Q: The target is arsenate reductase from Methylococcaceae, possibly a single domain of it: MQSLKTHTLYGIKNCDTVKKARTWLDQNGIAYRFHDFRTDGLTPELLQHFAEHLDWTKLLNRSSTSWRQLSAEQQSDLTQEKAMQLMLETPTLIKRPVLDAGDKLILGFSAKDDGYAASLPTHKKP

The starting nanobody, numbered sequentially like the target, is: QWQLVESGGGLVQAGGSLRLSCTASGFTFSSYIMGWYRQTAGNEREWVALIFPSGGALYADSVKGRFTISRDNAKNTVYLQMNSLKPEDTAVYYCTAYDGKSMFTRKNLYWGQGTPVTVSS

Here is the predicted structure of the unmutated complex.
């Protein structure tokens, strides 16, 4: 019959926006599995999955400390290949969280934008 | 039209080494991202290593420090040097190729026929 799909929240455990997203999901009774890039793994297939639904230029976190620590050569002439290599080598370059809600990936978290509420199945929107 | 031909698999004792080779034809090898995947019986294929046209190499955590991927663009060949082999490395190893535009889609991942590796304890 019909099966319930558990959503997957991707990120890094101690990230502030990830903690806020987890709190929101818990408070709204939404089942999810948390996947930490550092401890649960990051593969080319996972990044390929993100890129199928997201723009790689938005996925690359150029506001991070990790980005600022890259050399000028690493930061210049970005391509999909270079961005993928950078993110696989340094997962903190990946914008987080990423919520896999089935047919849709949601990048980032903001309670104000109704992003999760508008995208997740079910209940009355406020 | 395109072809990926693996070689170098076989039987080896735990702690031993093997070197896999994959020769490519029918596409511009130097512009492709080359890689290795493996498959154990009853499981899905898993990523092992990847090497970009730039020479940057990436490895799965389970093989990091033991395996080395390299490429020789003049010979259209990618290599996987496997050291300190464990029984858990027993699998069929597949050479793969991604064109540079398709790494972020699944449509243009090319696969070889595979070369079996058995690591006995």
């Amino acid at each position: 019959m019909q099966s319930l799909k558990t959503h997957t929240l991707y990120g890094i455990k101690n990230c502030d926006t990830v903690k806020k997203a987890r709190t929101w999901l818990d408070q709204n009774g939404i089942a999810y599995r948390f996947h930490d890039f550092r401890t649960d793994g990051l593969t080319p297939e996972l990044l390929q999955h993100f890129a199928e639904h997201l723009d790689w230029t938005k996925l690359l976190n150029r506001s991070s400390t990790s980005w600022r620590q890259l050399s000028a050569e690493q930061q210049s002439d970005l391509t999909q290949e270079k961005a993928m290599q950078l993110m696989l080598e340094t997962p903190t370059l990946i914008k987080r969280p990423v919520l896999d809600a089935g047919d849709k990936l949601i990048l980032g978290f903001s309670a104000k934008d109704d992003g999760y509420a508008a995208s997740l199945p079910t209940h009355k929107k406020p | 039209q395109w072809q990926l031909v693996e070689s170098g698999g076989g039987l080896v004792q735990a702690g031993g080494s093997l070197r896999l080779s994959c020769t490519a034809s029918g596409f511009t090898f130097s512009s492709y991202i080359m890689g290795w995947y493996r498959q154990t019986a009853g499981n899905e294929r898993e990523w092992v290593a990847l090497i970009f046209p730039s020479g940057g190499a990436l490895y799965a955590d389970s093989v990091k420090g033991r395996f080395t991927i390299s490429r020789d663009n003049a010979k259209n060949t990618v290599y996987l040097q496997m050291n300190s082999l464990k029984p858990e490395d027993t699998a069929v190893y597949y050479c793969t190729a991604y064109d540079g535009k398709s790494m972020f889609t699944r449509k243009n991942l090319y696969w070889g026929q595979g070369t079996p590796v058995t690591v006995s304890s």

A: All structures and binding changes here come from a model's assessment of each variant's interface, not from measurement.

Q: What does S102T/F104L, in the binder's CDR3, do in the first round?

A: It underperforms the start in silico. Neither design is placed reliably on the target, so contacts cannot explain why.

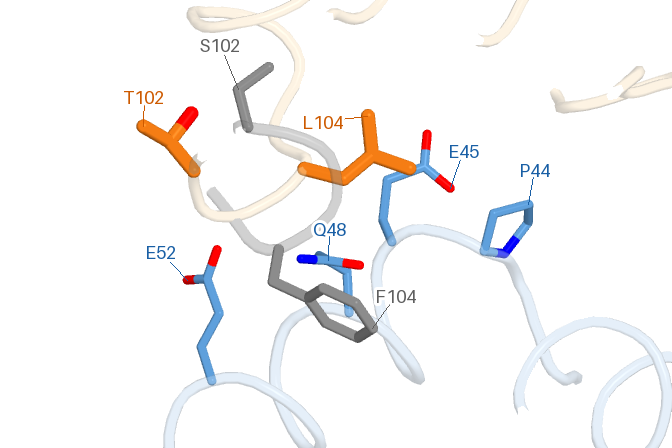
S102T/F104L near target Pro44, Glu45, Gln48 and Glu52, with the old binder overlaid on the new pose, old side chains gray, new ones orange and target residues blue. These views use one predicted model apiece and draw its polar contacts as dashes; the discussion ignores those that don't recur across predictions.

Q: And P53E/G56E, in CDR2?

A: The predicted effect is negative. With two added carboxylates, the binder still lacks a convincing pose.

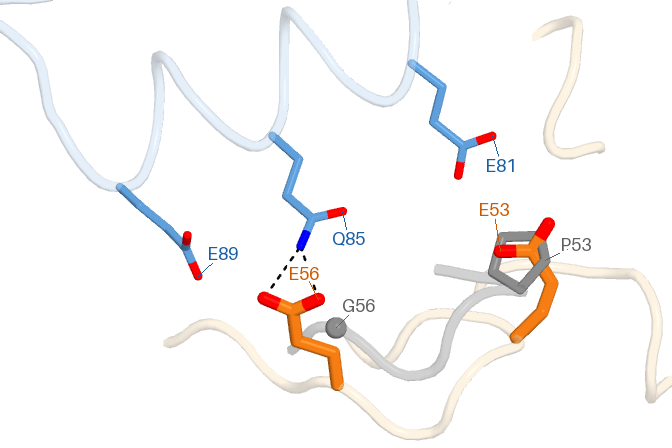
P53E/G56E with target Glu81, Gln85 and Glu89.

Q: How about M103I/F104L?

A: This also underperforms in silico. Reshaping these hydrophobic CDR3 side chains leaves the placement uncertain, and the start remains the running best.

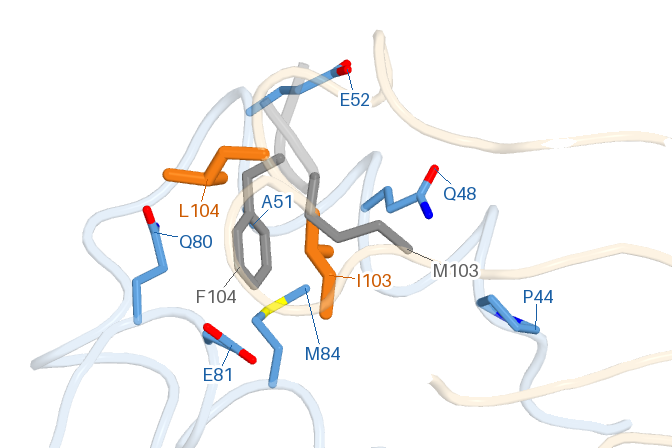
M103I/F104L with target residues including Gln48, Ala51, Gln80 and Met84.

Q: What does P53T/R106L do?

A: It far outperforms the start in silico and becomes the running best. A defined pose appears, with binder Thr53 resting against target Glu81 and hydrogen-bonding to it through both backbone and side chain. Proline has neither a backbone NH nor a hydroxyl, which may explain the gain. Binder Leu106 only grazes target Gln48, but removing arginine's charge could matter too, so neither mutation gets sole credit.

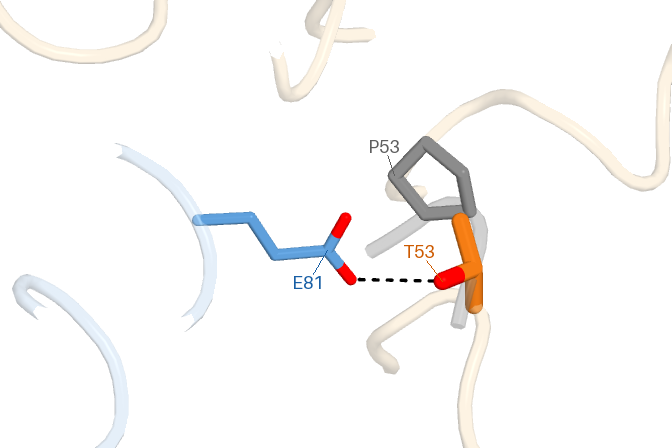
P53T with target Glu81.

Q: Building on that, what about G100N/K107H?

A: The predicted effect is strongly negative. Binder Gly100 shares a backbone hydrogen bond with target Glu81, and binder Lys107 forms a salt bridge with target Glu52. The variant has no dependable pose, perhaps because asparagine constrains the loop or mostly neutral histidine cannot replace the charge.

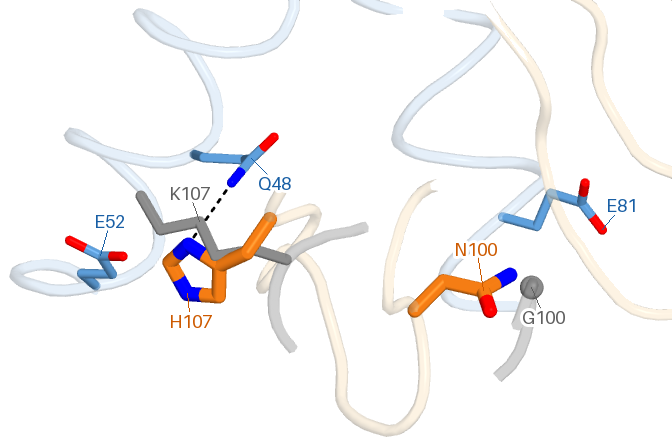
G100N/K107H with target Gln48, Glu52 and Glu81.

Q: How does L50Q/F52R fare?

A: It underperforms badly in silico. In the running best, Leu50 lies against target Pro44, and Phe52 against target Glu81 and Gln85. Polar replacements leave the docking uncertain, suggesting that this patch favors nonpolar packing despite its acidic glutamate.

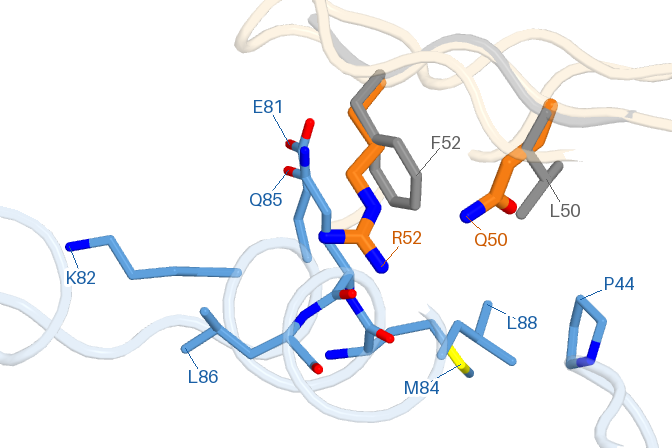
L50Q/F52R overlaid on the earlier pose, with target residues including Pro44, Glu81 and Gln85.

Q: And F52S/G56E?

A: A large negative effect is predicted, with no clear pose. Serine cannot cover target Glu81 and Gln85 as the ring does. Binder Gly56 only skims target Gln85, but glutamate there might be repelled by the acidic surface.

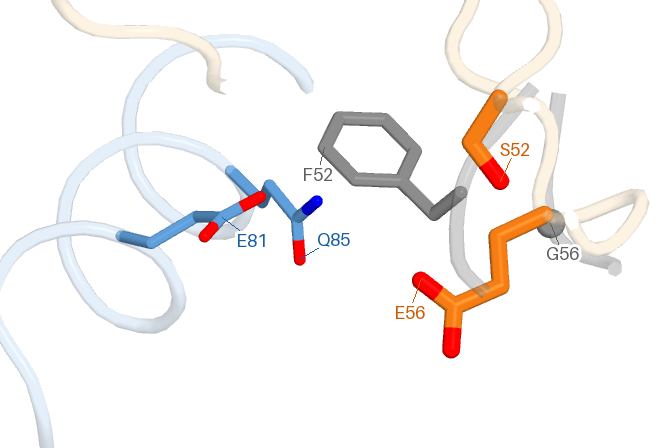
F52S/G56E with target Glu81 and Gln85.

Q: What happens with L106Q/N108Y?

A: The predicted effect is about neutral, so the running best stays. Binder Gln106 turns a faint contact with target Gln48 into a backbone hydrogen bond, while binder Tyr108 loses asparagine's marginal contact with target Glu45. Both positions may be tolerant, or the changes may cancel.

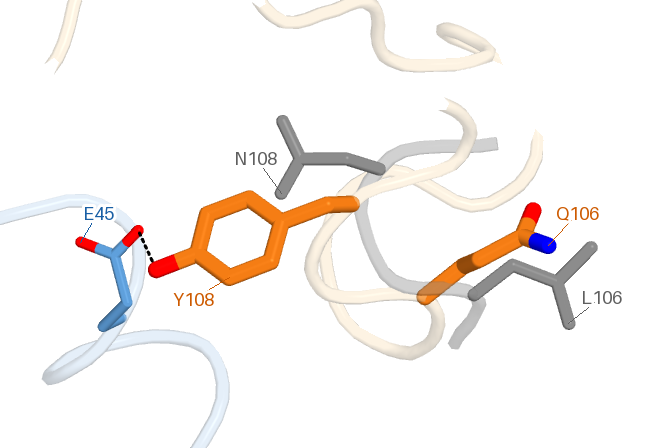
L106Q/N108Y with target Glu45.

Q: What about T53Y/K107N?

A: It underperforms by a wide margin in silico, and the pose becomes unreliable. Tyrosine may be too bulky to reproduce threonine's hydrogen bonds to target Glu81, and asparagine cannot keep lysine's salt bridge to target Glu52.

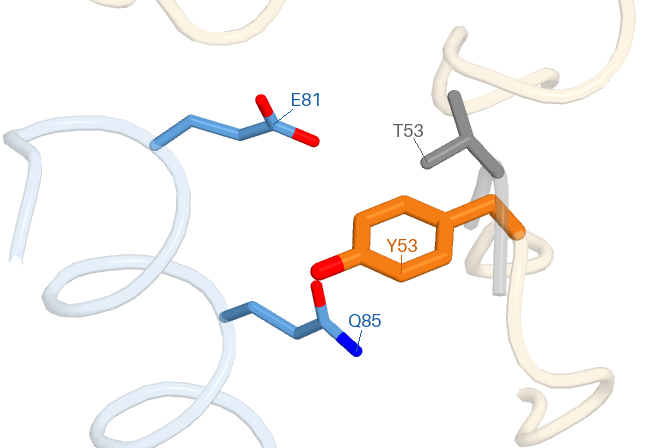
T53Y with target Glu81 and Gln85.

Q: How does the round with M103W/F104I go?

A: The predicted effect is sharply negative. Binder Met103 packs against target Gln80 and Met84, while binder Phe104 nestles among target Leu47, Ala51, Trp56, Gln80, Ala83, Met84 and Met87. The variant cannot be placed confidently. Isoleucine may fill this largely hydrophobic pocket poorly, or tryptophan may crowd its edge.

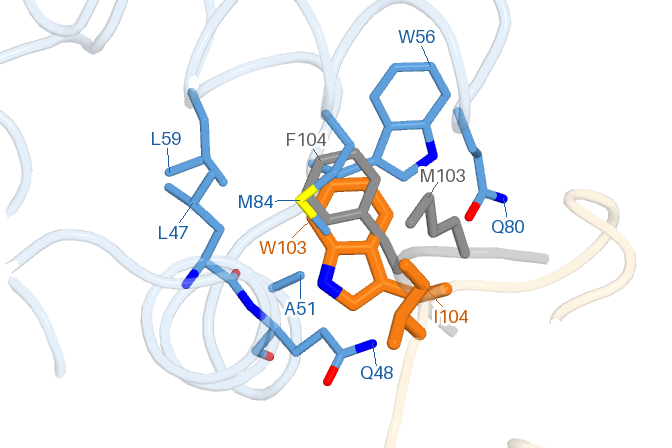
M103W/F104I overlaid on the earlier pose, with target residues including Leu47, Trp56, Gln80 and Met84.

Q: And S54T/G100S?

A: This outperforms the running best in silico, and both mutations carry forward. Binder Ser100 packs against target Glu81 in place of glycine's backbone hydrogen bond, while binder Thr54, like serine, only brushes target Glu81 and Gln85. Elsewhere in the binder, Thr105 gains a backbone hydrogen bond to target Gln80, and Leu106 settles against target Gln48. CDR3 may sit more snugly, though neither mutation is tested alone.

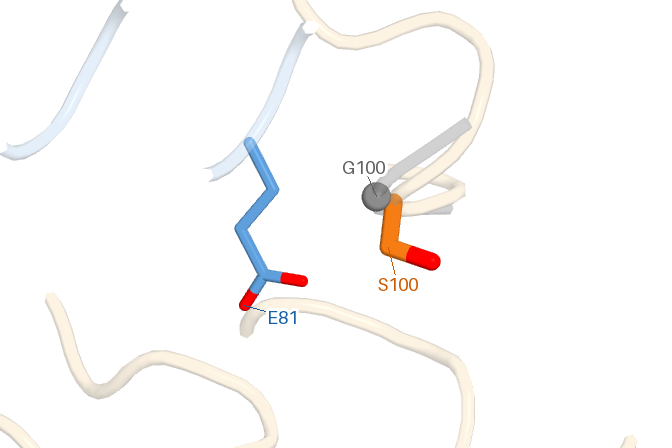
G100S with target Glu81.

Q: What does I33R/F52Q do from there?

A: In silico, it underperforms heavily. Binder Ile33, in CDR1, and Phe52 both lean on target Glu81. Arginine could in principle pair with that glutamate, yet no reliable pose emerges, again hinting that packing matters here.

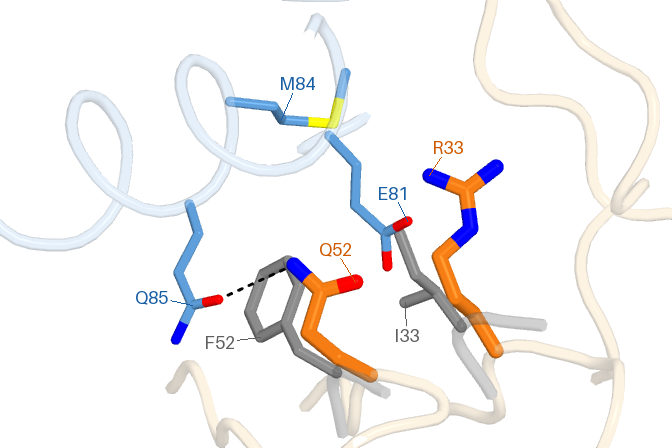
I33R/F52Q with target Glu81, Met84 and Gln85.

Q: How about A57T/Y98L?

A: The predicted effect is negative. Binder position 57 makes no lasting contact either way. Binder Tyr98 lightly touches target Pro44, Glu45 and Gln48, whereas the smaller leucine reaches only Gln48. Binder Met103 gains packing against target Glu81, but binder Thr105 loses its hydrogen bond to target Gln80, and the losses may outweigh the gain.

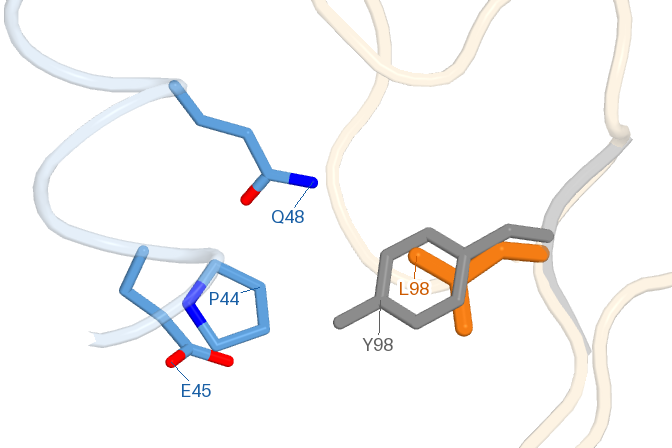
Y98L with target Pro44, Glu45 and Gln48.

Q: And S100M/T105S?

A: It greatly underperforms in silico. Binder Met100 reaches target Gln80 as well as Glu81, but the pose shifts, possibly to accommodate it. Binder Ser105 keeps only glancing contacts, and the backbone hydrogen bonds from binder positions 101 and 105 to target Gln80 disappear. So does the packing of binder Leu58 against target Gln85 and binder Phe104 against target Leu47.

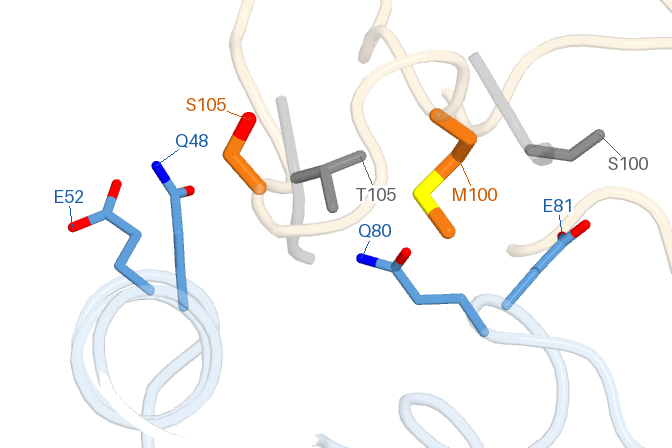
S100M/T105S with target Gln48, Glu52, Gln80 and Glu81.

Q: What comes of Y98N/T105L?

A: A negative effect is predicted. Binder Asn98 no longer reaches target Pro44 or Glu45, and binder Leu105 gives up the hydrogen bond to target Gln80 without finding another steady contact. Either loss could be responsible.

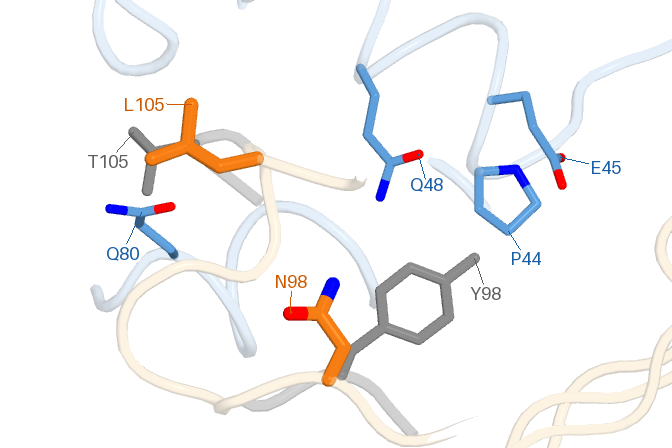
Y98N/T105L with target Pro44, Glu45, Gln48 and Gln80.

Q: How does F52V/L58Y do?

A: It underperforms severely in silico, with no trustworthy pose. Valine is nonpolar but lacks phenylalanine's reach across target Glu81 and Gln85. Binder Leu58 fits against target Gln85, Leu88 and Glu89, where tyrosine may be too large.

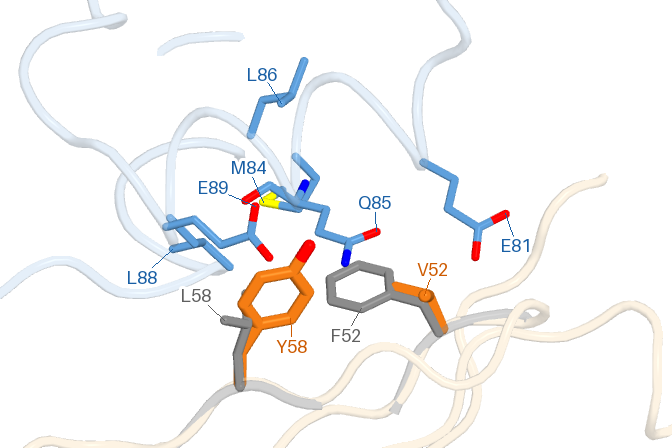
F52V/L58Y overlaid on the earlier pose, with target residues including Glu81, Gln85, Leu88 and Glu89.

Q: What about S100R/S102Y?

A: The predicted effect is large and negative. Binder Ser100 sits against target Glu81, and binder Ser102 just reaches target Gln80. With both enlarged, the placement becomes uncertain, suggesting that the loop has little spare room.

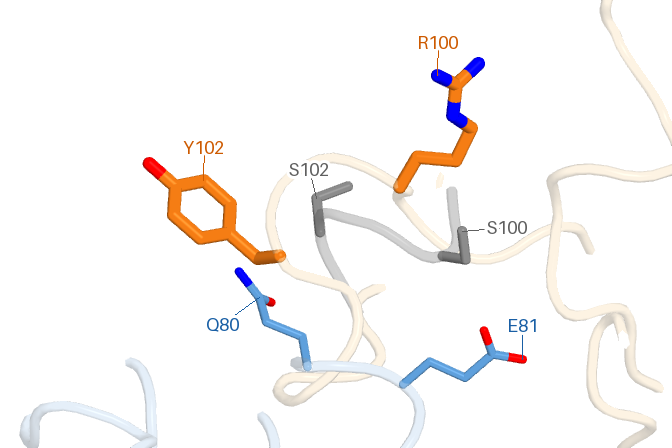
S100R/S102Y overlaid on the earlier pose, with target Gln80 and Glu81.

Q: And T54K/F104H?

A: It strongly underperforms in silico. Binder Lys54 only grazes target Glu81. Binder His104 trades the pocket contacts for a backbone hydrogen bond with target Glu52, plausibly because its polar ring suits the pocket poorly. Binder Thr105 gains packing against target Glu52, and binder Leu106 a backbone hydrogen bond to target Gln48, but binder Leu58, Ser100 and Lys101 lose their holds on target Gln85, Glu81 and Gln80, respectively.

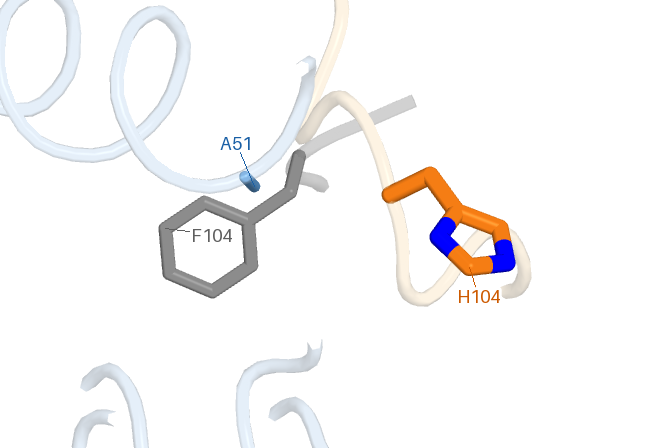
F104H with target Ala51, the old binder overlaid on the new pose.

Q: Which design is best overall?

A: The one carrying P53T/S54T/G100S/R106L, which far outperforms the start in silico and has a confidently predicted interface: QWQLVESGGGLVQAGGSLRLSCTASGFTFSSYIMGWYRQTAGNEREWVALIFTTGGALYADSVKGRFTISRDNAKNTVYLQMNSLKPEDTAVYYCTAYDSKSMFTLKNLYWGQGTPVTVSS

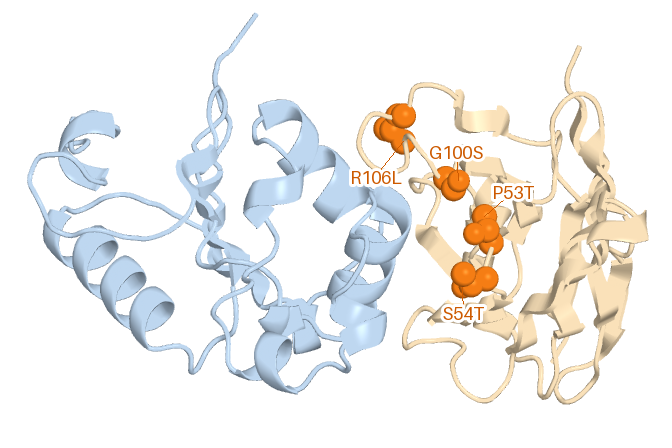
The final complex, with the target pale blue, the binder pale orange and side chains that differ from the start as orange spheres.

Q: What does this target want from a binder?

A: The predictions favor phenylalanine at binder position 104, filling the hydrophobic pocket between target helices, with Met103 alongside. Backbone hydrogen bonds from binder Lys101, Met103, Phe104 and Thr105 secure this loop to target Gln80.

Around target Glu81, they favor a binder with hydrogen-bonding Thr53, aromatic Phe52, nonpolar Ile33 and a small residue such as Ser100. Binder Leu50 and Leu58 extend the packing, while framework Trp47 covers target Thr43 and Pro44, and framework Tyr37 hydrogen-bonds to target Glu45.

They disfavor replacing either interface phenylalanine, adding bulk at binder positions 53 or 100, removing binder Lys107, or trading packing for arginine near target Glu81. Because the mutations come in pairs, each single-position preference remains an inference.